# Substitutions in a minibinder against a bacterial hydrogenase maturation protease

Target, hydrogenase maturation protease: MLNNVKCLVYGYGNPGRQDDGLGVELALRIENDEYLSKYVDVDYNYQLNIEDALTISEYDLVIFADAALNIDKPYELTKIQPAHTITFTTHELSAESILALCQDLYNKKPESYILAIRGYEWEMGLPMTSKAKCNLDDAYTFLTEFIENHFSRCIAGKGI

Starting binder: SAKRKLRKLLEIYEVLYERRDPRINQTLDSMLRVAERNDFDDPELKEELIEIAEESFRNVDETYDRLRSVVRRIIAQ

The predicted pose of the binder on its target:
């Protein structure tokens, strides 16, 4: 039976710089989760790229996972909308700009979120901090429930 | 894989070209990164992709068919 809700978790950042690897590590954990990997597709990269607009156009739900320094909570989930301006920085694309391109080119607007996970240290060649690992654990538990609740709402609307 | 990325990039490049969308330059940047960071079965095609993509920043109309041809040949191998 083909189930109808397609979910992507896209983690980005530099795993070689301690806590900047949080988004990538979240995605890798899902990919290795025998249960979640049946429902959730995963992608990860050093940064967001323009071709990701096509990738996300194939999904109903998209979670962009990234490390954040300037949040007070262990993690934050924020629903995003397309943003039209990316021209002031030609080397870095935001999740909002990828979503805007997806809408412009493919007439698709996946329900999209940024999951920001609080990190603390960004030194090259050092491991993720213990506090960041704790935040990753908390974010992972939250995200699992969030995705399951989202699927339940979509599936319940159609029955079994 | 690098070939799957190039397939997606070619699709985006063609749409942006037809619309005269300035984001085509970001597509060229992505093609260069894929070419520079990956090995392909034919190293001459890798070098040709890099050269044409760099040229394309200045001469999109003159390089359009050549760039698409090289990308398709890489994908097909």
């Amino acid at each position: 039976m083909l189930n109808n809700v397609k979910c992507l978790v896209y983690g980005y950042g530099n795993p070689g710089r301690q806590d900047d690897g949080l988004g990538v590590e979240l995605a890798l954990r899902i990919e290795n989760d025998e249960y979640l990997s049946k429902y959730v597709d995963v992608d990860y990269n050093y940064q967001l790229n323009i071709e990701d607009a096509l990738t996300i156009s194939e999904y109903d739900l998209v979670i962009f996972a990234d490390a954040a320094l300037n949040i007070d909570k262990p993690y934050e989930l924020t629903k995003i909308q397309p943003a039209h301006t990316i021209t002031f920085t030609t080397h870095e694309l935001s999740a909002e700009s990828i979503l805007a391109l997806c809408q412009d080119l493919y007439n698709k607007k996946p329900e999209s979120y940024i999951l920001a996970i609080r990190g603390y240290e960004w030194e090259m060649g050092l491991p993720m901090t213990s506090k960041a690992k704790c935040n990753l654990d908390d974010a992972y538990t939250f995200l699992t429930e969030f995705i399951e609740n989202h699927f339940s709402r979509c599936i319940a609307g159609k029955g079994i | 894989s690098a070939k799957r990325k190039l397939r997606k990039l070619l699709e985006i490049y063609e749409v942006l070209y037809e619309r005269r969308d300035p984001r085509i330059n970001q597509t060229l940047d992505s093609m260069l990164r894929v070419a520079e960071r990956n090995d392909f079965d034919d190293p001459e095609l890798k070098e040709e992709l890099i050269e044409i993509a760099e040229e394309s920043f200045r001469n999109v109309d003159e390089t359009y068919d050549r760039l698409r041809s090289v990308v398709r040949r890489i994908i097909a191998q």

All structures and binding effects described here were inferred by computation, not observed in experiments.

## Asparagine in place of Glu11

The first candidate, with asparagine in place of binder Glu11, ranked level with the starting design. On helix 1, glutamate had only grazed target Leu54, whereas the neutral amide formed a hydrogen bond to target Tyr106. The new bond brought no evident benefit, and the starting design remained the reference.

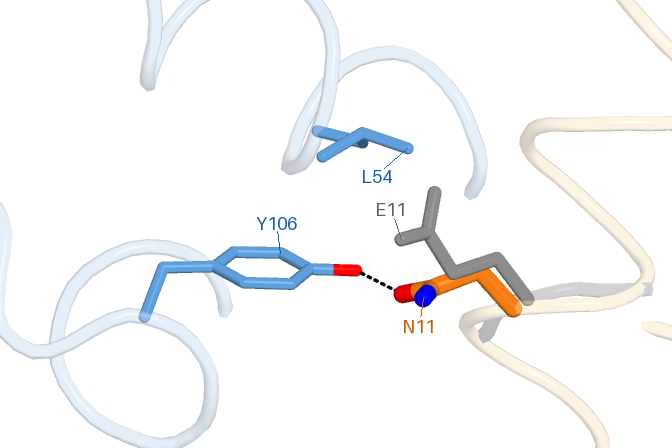
Asparagine (orange) in place of binder Glu11 (gray), with target Leu54 and Tyr106 (blue). These views use one predicted model apiece and draw its polar contacts as dashes; the text follows the consensus of the predictions, so the two can differ.

## Alanine in place of Leu9

Alanine in place of binder Leu9 was expected to enhance affinity. Leucine had packed against target Glu51, which alanine scarcely reached, but Gln26 and Thr27 on binder helix 2 gained contact with target Ile50. Removing bulk from helix 1 may have let the binder settle closer. This candidate became the reference.

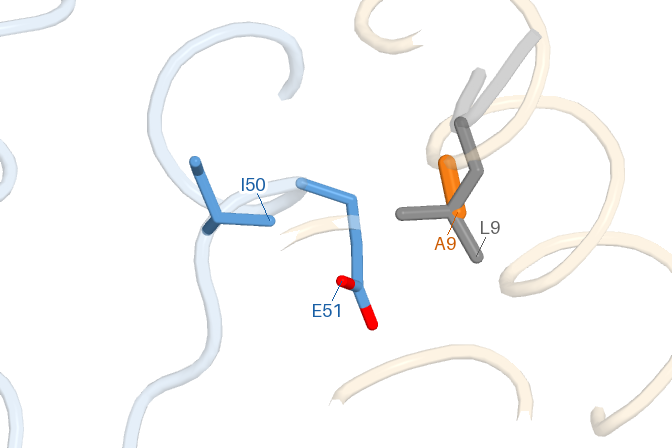
Alanine in place of binder Leu9, with target Ile50 and Glu51.

## Tyrosine in place of Lys8

With tyrosine in place of binder Lys8, predicted affinity was essentially unchanged. Lysine had rested against target Glu51 and Leu54 and hydrogen-bonded to Thr55. The ring packed against all three and hydrogen-bonded to target Glu58 instead, apparently an even exchange. Lysine was retained.

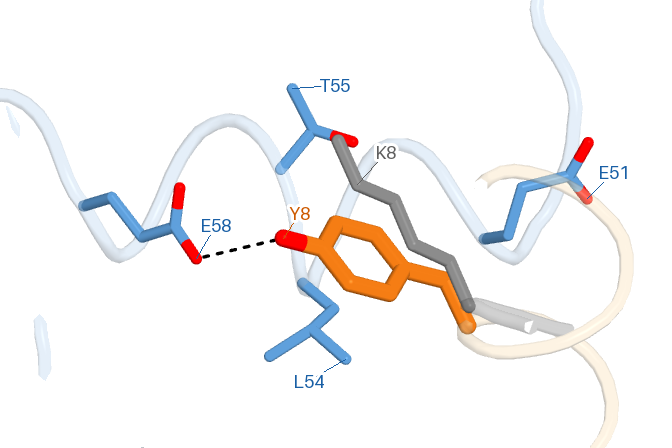
Tyrosine in place of binder Lys8, with target Glu51, Leu54, Thr55 and Glu58.

## Methionine in place of Arg19

The modelled interaction became weaker with methionine in place of binder Arg19. From helix 1, arginine had formed a salt bridge with target Asp104 and leaned on Leu105. The candidate could not be placed reliably on the target, perhaps because methionine offered no charge to pair with the aspartate. Arginine stayed.

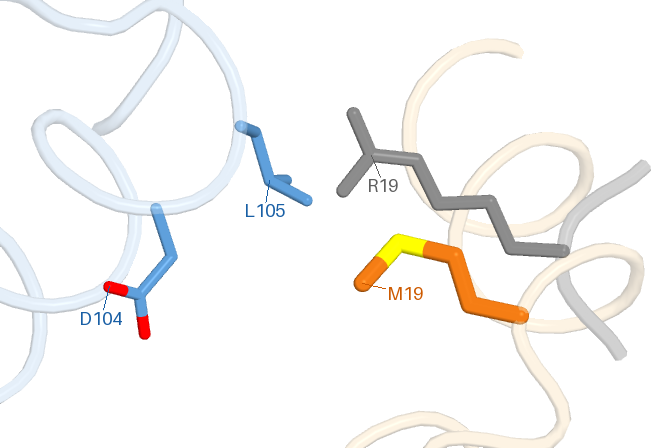
Methionine in place of binder Arg19, with target Asp104 and Leu105.

## Lysine in place of Gln26

A candidate with lysine in place of binder Gln26 ranked lower and was dropped. Both side chains packed against target Ile50 and Leu93, so the contacts alone did not explain the difference. A positive charge beside these nonpolar residues may have been costly, since charged groups give up water reluctantly.

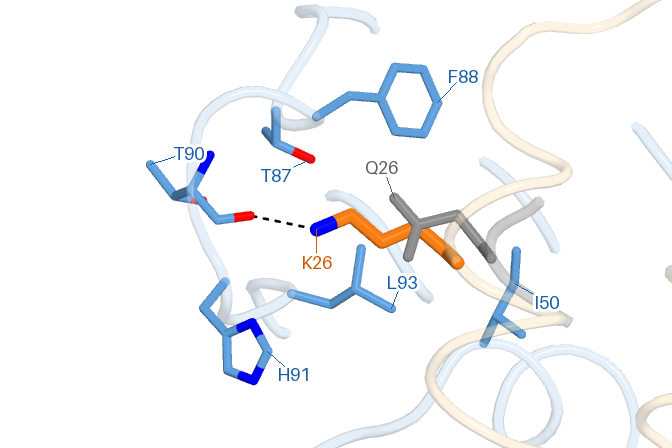
Lysine in place of binder Gln26, with target residues including Ile50, Phe88 and Leu93.

## Histidine in place of Arg37

Histidine in place of binder Arg37 left the ranking about the same. The arginine, on helix 2, had only brushed target Asn45, Tyr46 and Gln47, and the shorter histidine made no persistent contact. There was probably little to lose, and the reference was kept.

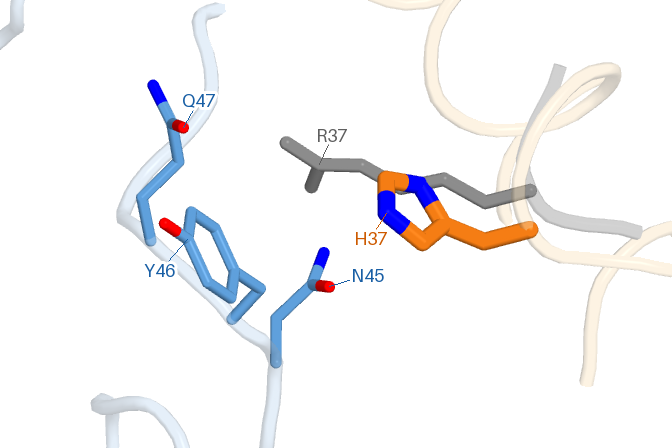
Histidine in place of binder Arg37, with target Asn45, Tyr46 and Gln47.

## Asparagine in place of Arg23

Affinity was predicted to fall with asparagine in place of binder Arg23. This helix 2 arginine had lain against target Leu101 and formed a salt bridge with Asp104. Asparagine met target Phe88 instead, and binder Leu16 lost its contact with target Leu105. Both length and charge may have mattered, and arginine was retained.

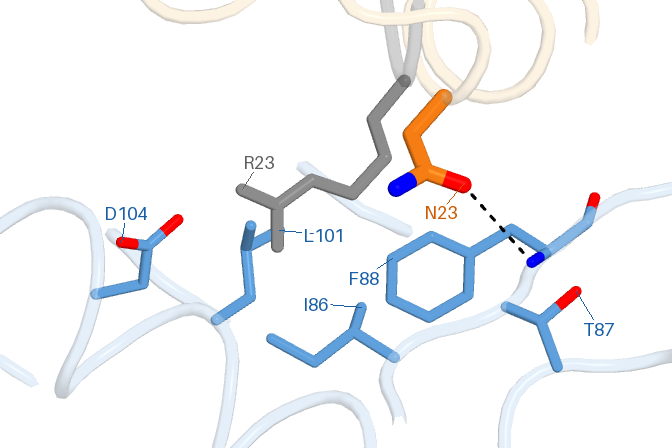
Asparagine in place of binder Arg23, with target residues including Phe88, Leu101 and Asp104.

## Aspartate in place of Glu11

Aspartate in place of binder Glu11 weakened the modelled interaction and was not adopted. Glutamate had made only marginal contact with target Leu54 and Tyr106, yet the candidate's position on the target was uncertain. The contacts gave no explanation. As the similarly sized asparagine had been tolerated earlier, holding a negative charge on a short side chain may have been the difficulty.

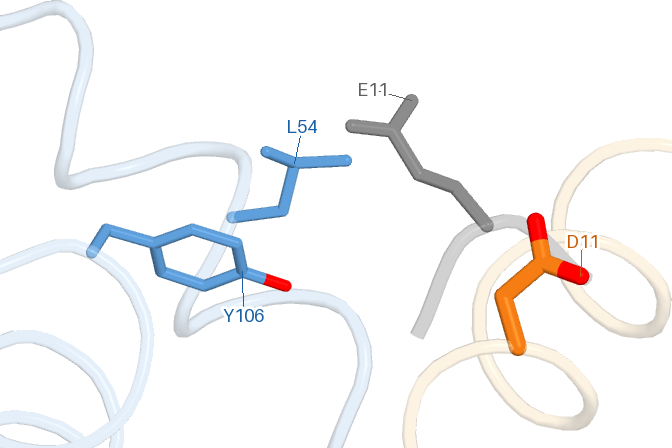
Aspartate in place of binder Glu11, with target Leu54 and Tyr106.

## Isoleucine in place of Val15

The candidate carrying isoleucine in place of binder Val15 ranked higher. Valine, on helix 1, had hardly reached target Leu105, whereas isoleucine packed against target Tyr106. Binder Pro22 and Arg23 also gained contacts with target Phe88 and Ile86, respectively. The extra carbon plausibly improved the nonpolar fit, and this became the reference.

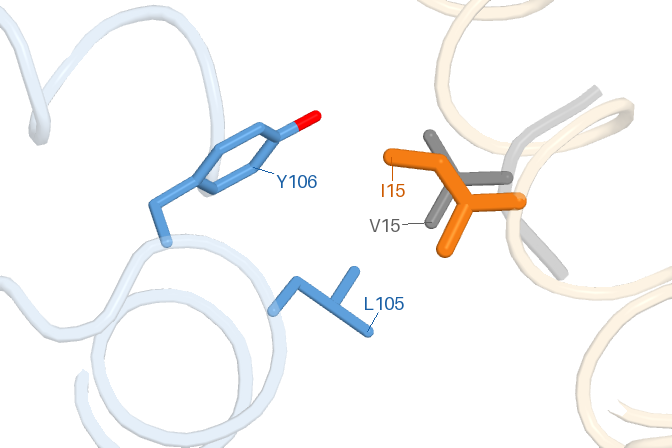
Isoleucine in place of binder Val15, with target Leu105 and Tyr106.

## Arginine in place of Lys5

Arginine in place of binder Lys5 strengthened the modelled interaction. Near the start of helix 1, lysine had merely skimmed target Asn45 and Glu51. Arginine formed salt bridges with target Asp43, Glu51 and Asp52, hydrogen-bonded to Tyr10 and packed against Asn45. Since the charge was unchanged, the gain probably came from the reach and broad hydrogen-bonding capacity of its guanidinium group. The substitution was carried forward.

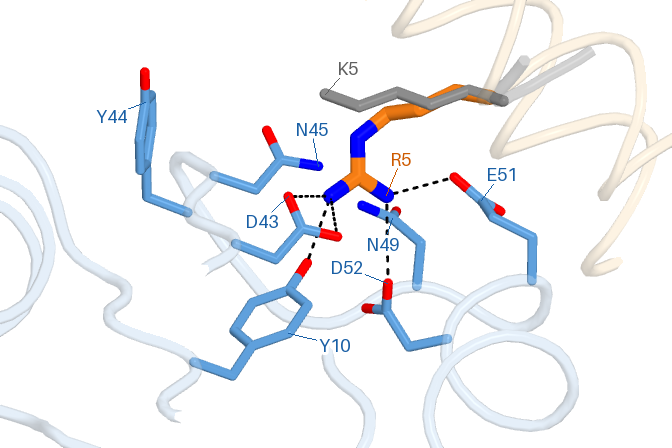
Arginine in place of binder Lys5, with target residues including Tyr10, Asp43, Asn45, Glu51 and Asp52.

## Tyrosine in place of Ser30

Tyrosine in place of binder Ser30 was expected to reduce affinity sharply. Serine had hydrogen-bonded from helix 2 to target Glu51, and no dependable binding arrangement emerged with tyrosine. Although both carry a hydroxyl, the ring was probably too large for so close an approach. Serine stayed.

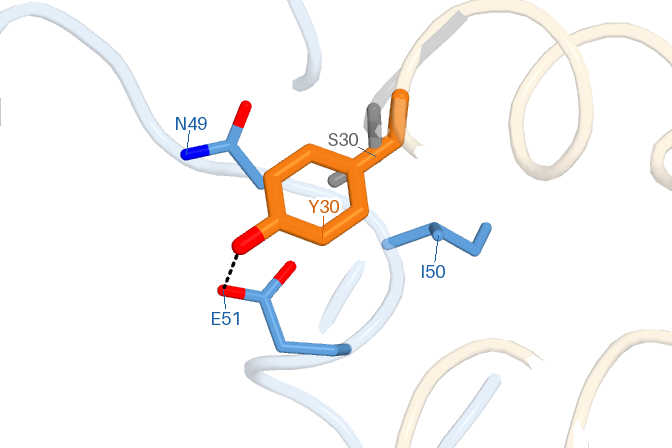
Tyrosine in place of binder Ser30, with target Asn49, Ile50 and Glu51.

## Alanine in place of Thr27

Predicted affinity held steady with alanine in place of binder Thr27. Both residues packed against target Ile50, suggesting that a methyl group sufficed and the threonine hydroxyl added little. The reference kept threonine.

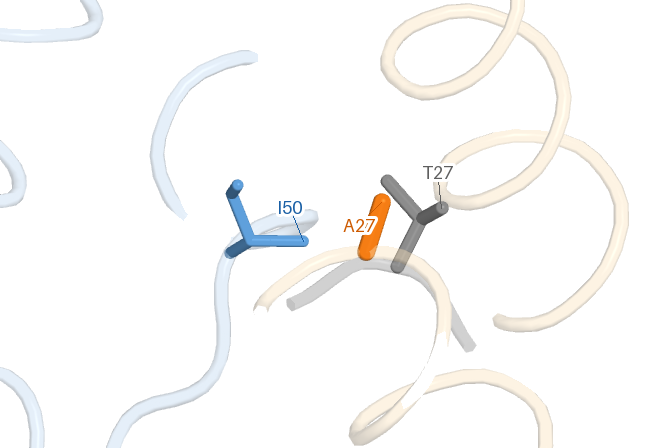
Alanine in place of binder Thr27, with target Ile50.

## Isoleucine in place of Arg5

With isoleucine in place of binder Arg5, the candidate ranked lower. The salt bridges to target Asp43, Glu51 and Asp52 disappeared, along with the contacts to Tyr10 and Asn45. The binder sat differently, leaving isoleucine in faint contact with target Leu105. This suggested that arginine helped fix the binder's orientation, and it was retained.

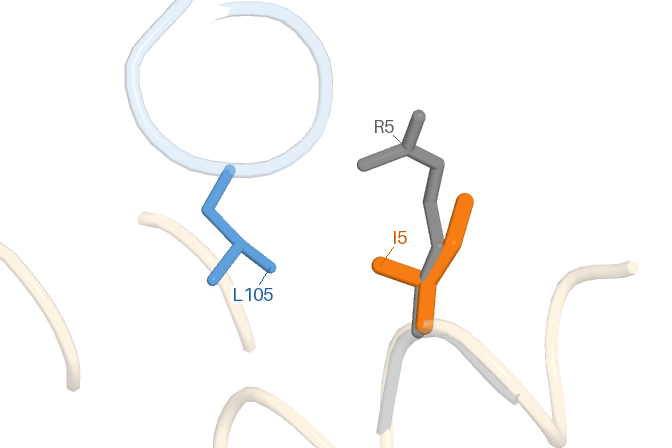
Isoleucine in place of binder Arg5, with target Leu105 and the old binder overlaid on the new pose.

## Lysine in place of Arg37

Lysine in place of binder Arg37 made no appreciable difference to the modelled interaction. Arginine packed against target Tyr46 in this reference, while lysine only grazed it. As with histidine, the result pointed to a tolerant position, and the reference stood.

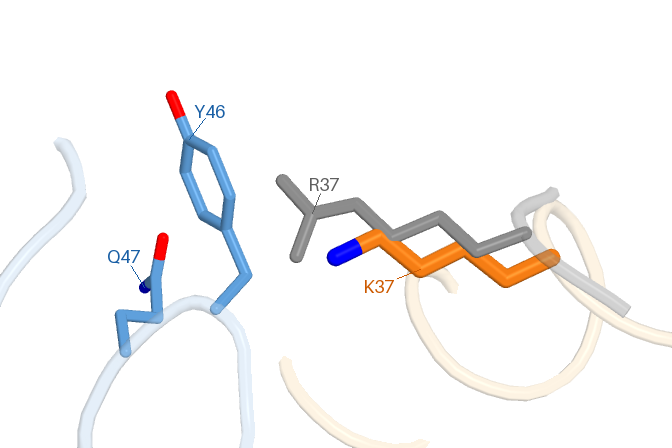
Lysine in place of binder Arg37, with target Tyr46 and Gln47.

## Tyrosine in place of Ala9

A much lower ranking followed from tyrosine in place of binder Ala9. Alanine had been just within reach of target Glu51, and the tyrosine candidate yielded no trustworthy model of the complex. Together with the earlier preference for alanine over leucine, this implied that space here was tight. Alanine was kept.

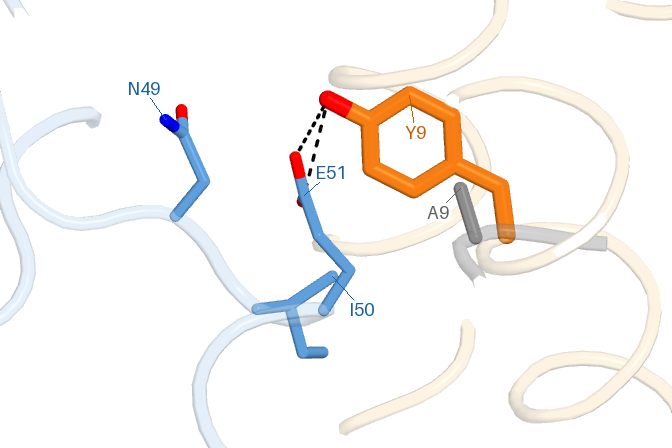
Tyrosine in place of binder Ala9, with target Asn49, Ile50 and Glu51.

## Leucine in place of Gln26

Leucine in place of binder Gln26 was expected to enhance affinity. Glutamine had packed only against target Ile50 in this reference, whereas leucine also engaged Phe88 and Leu93. Elsewhere, binder Ile12 gained contact with target Tyr106, and binder Arg37 hydrogen-bonded to target Gln47. The preference for leucine over glutamine, and glutamine over lysine, was consistent with a hydrophobic site. This candidate became the reference.

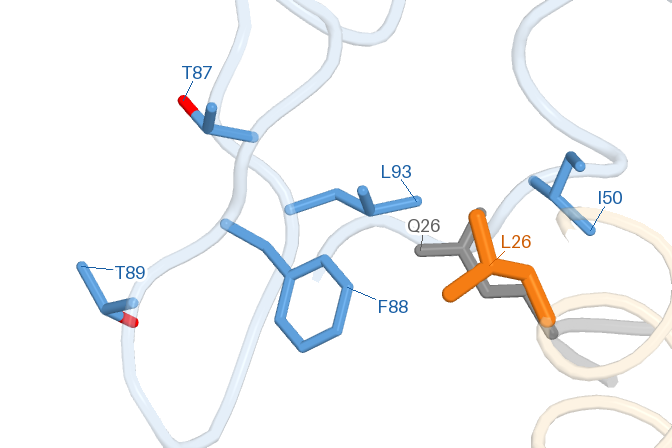
Leucine in place of binder Gln26, with target residues including Ile50, Phe88 and Leu93.

## Tyrosine in place of Lys8

In the updated binder, tyrosine in place of Lys8 again ranked alongside the reference. As before, it kept the packing against target Glu51 and Leu54, lay against Thr55, and moved the hydrogen bond from Thr55 to Glu58. The intervening substitutions had not altered this balance, and lysine remained.

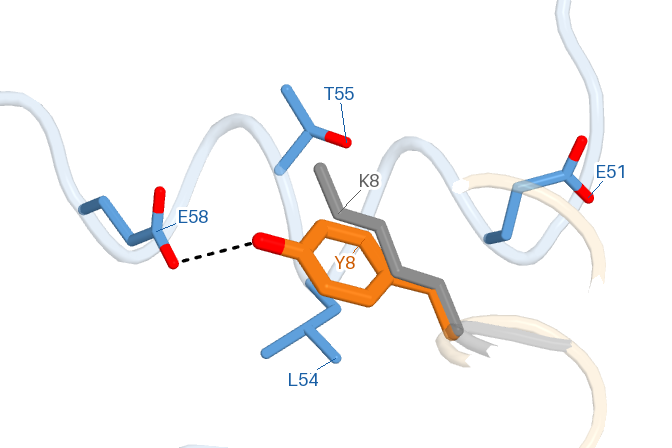
Tyrosine in place of binder Lys8 in the updated binder, with target Glu51, Leu54, Thr55 and Glu58.

## Alanine in place of Ile12

Alanine in place of binder Ile12 had little effect on predicted affinity. From helix 1, isoleucine had contacted target Ile50, Glu51, Leu105 and Tyr106, of which alanine retained only Ile50. Binder Arg5 and Leu16 gained packing against target Glu51 and Leu105, respectively, which may have compensated. The reference was unchanged.

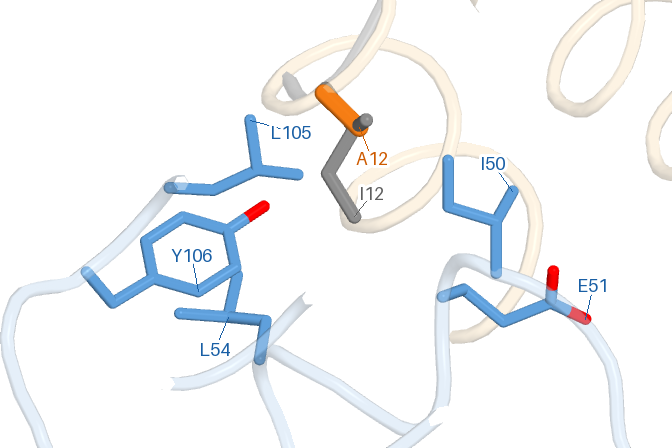
Alanine in place of binder Ile12, with target Ile50, Glu51, Leu54, Leu105 and Tyr106.

## Final design and target preferences

The best design combined Arg5, Ala9, Ile15 and Leu26. It ranked far higher than the starting binder, and its interface was predicted with confidence.

Final binder: SAKRRLRKALEIYEILYERRDPRINLTLDSMLRVAERNDFDDPELKEELIEIAEESFRNVDETYDRLRSVVRRIIAQ

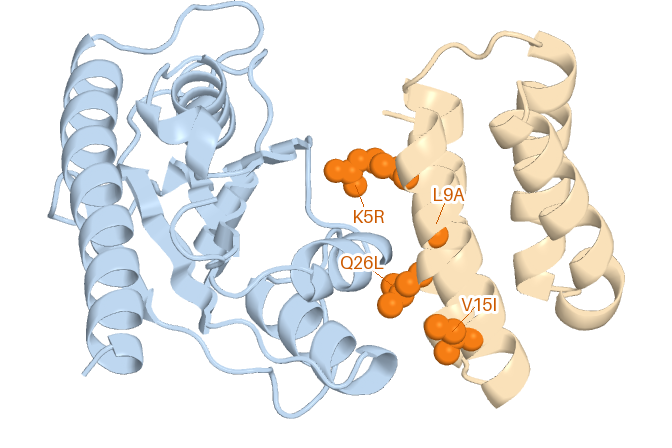
The final complex, with the target in pale blue, the binder in pale orange and the substituted side chains as orange spheres.

The predictions favored arginine facing two acidic regions of the target: binder Arg5 at Asp43, Glu51 and Asp52, and binder Arg19 and Arg23 at Asp104. Each uncharged replacement tried at these positions ranked lower. Binder Asp21 also lay near target Asp104, a possible repulsion that went untested.

Nonpolar side chains were preferred at binder position 26, where leucine met target Ile50, Phe88 and Leu93, and position 15, where isoleucine met target Tyr106. Small residues were favored beside target Glu51, with alanine at binder position 9 and a hydrogen-bonding serine at 30. Binder positions 8, 12, 27 and 37 contacted the target but tolerated the substitutions tried.

Above all, the predictions argued for keeping the three arginines and avoiding bulk at binder positions 9 and 30. They also disfavored lysine at 26 and aspartate at 11.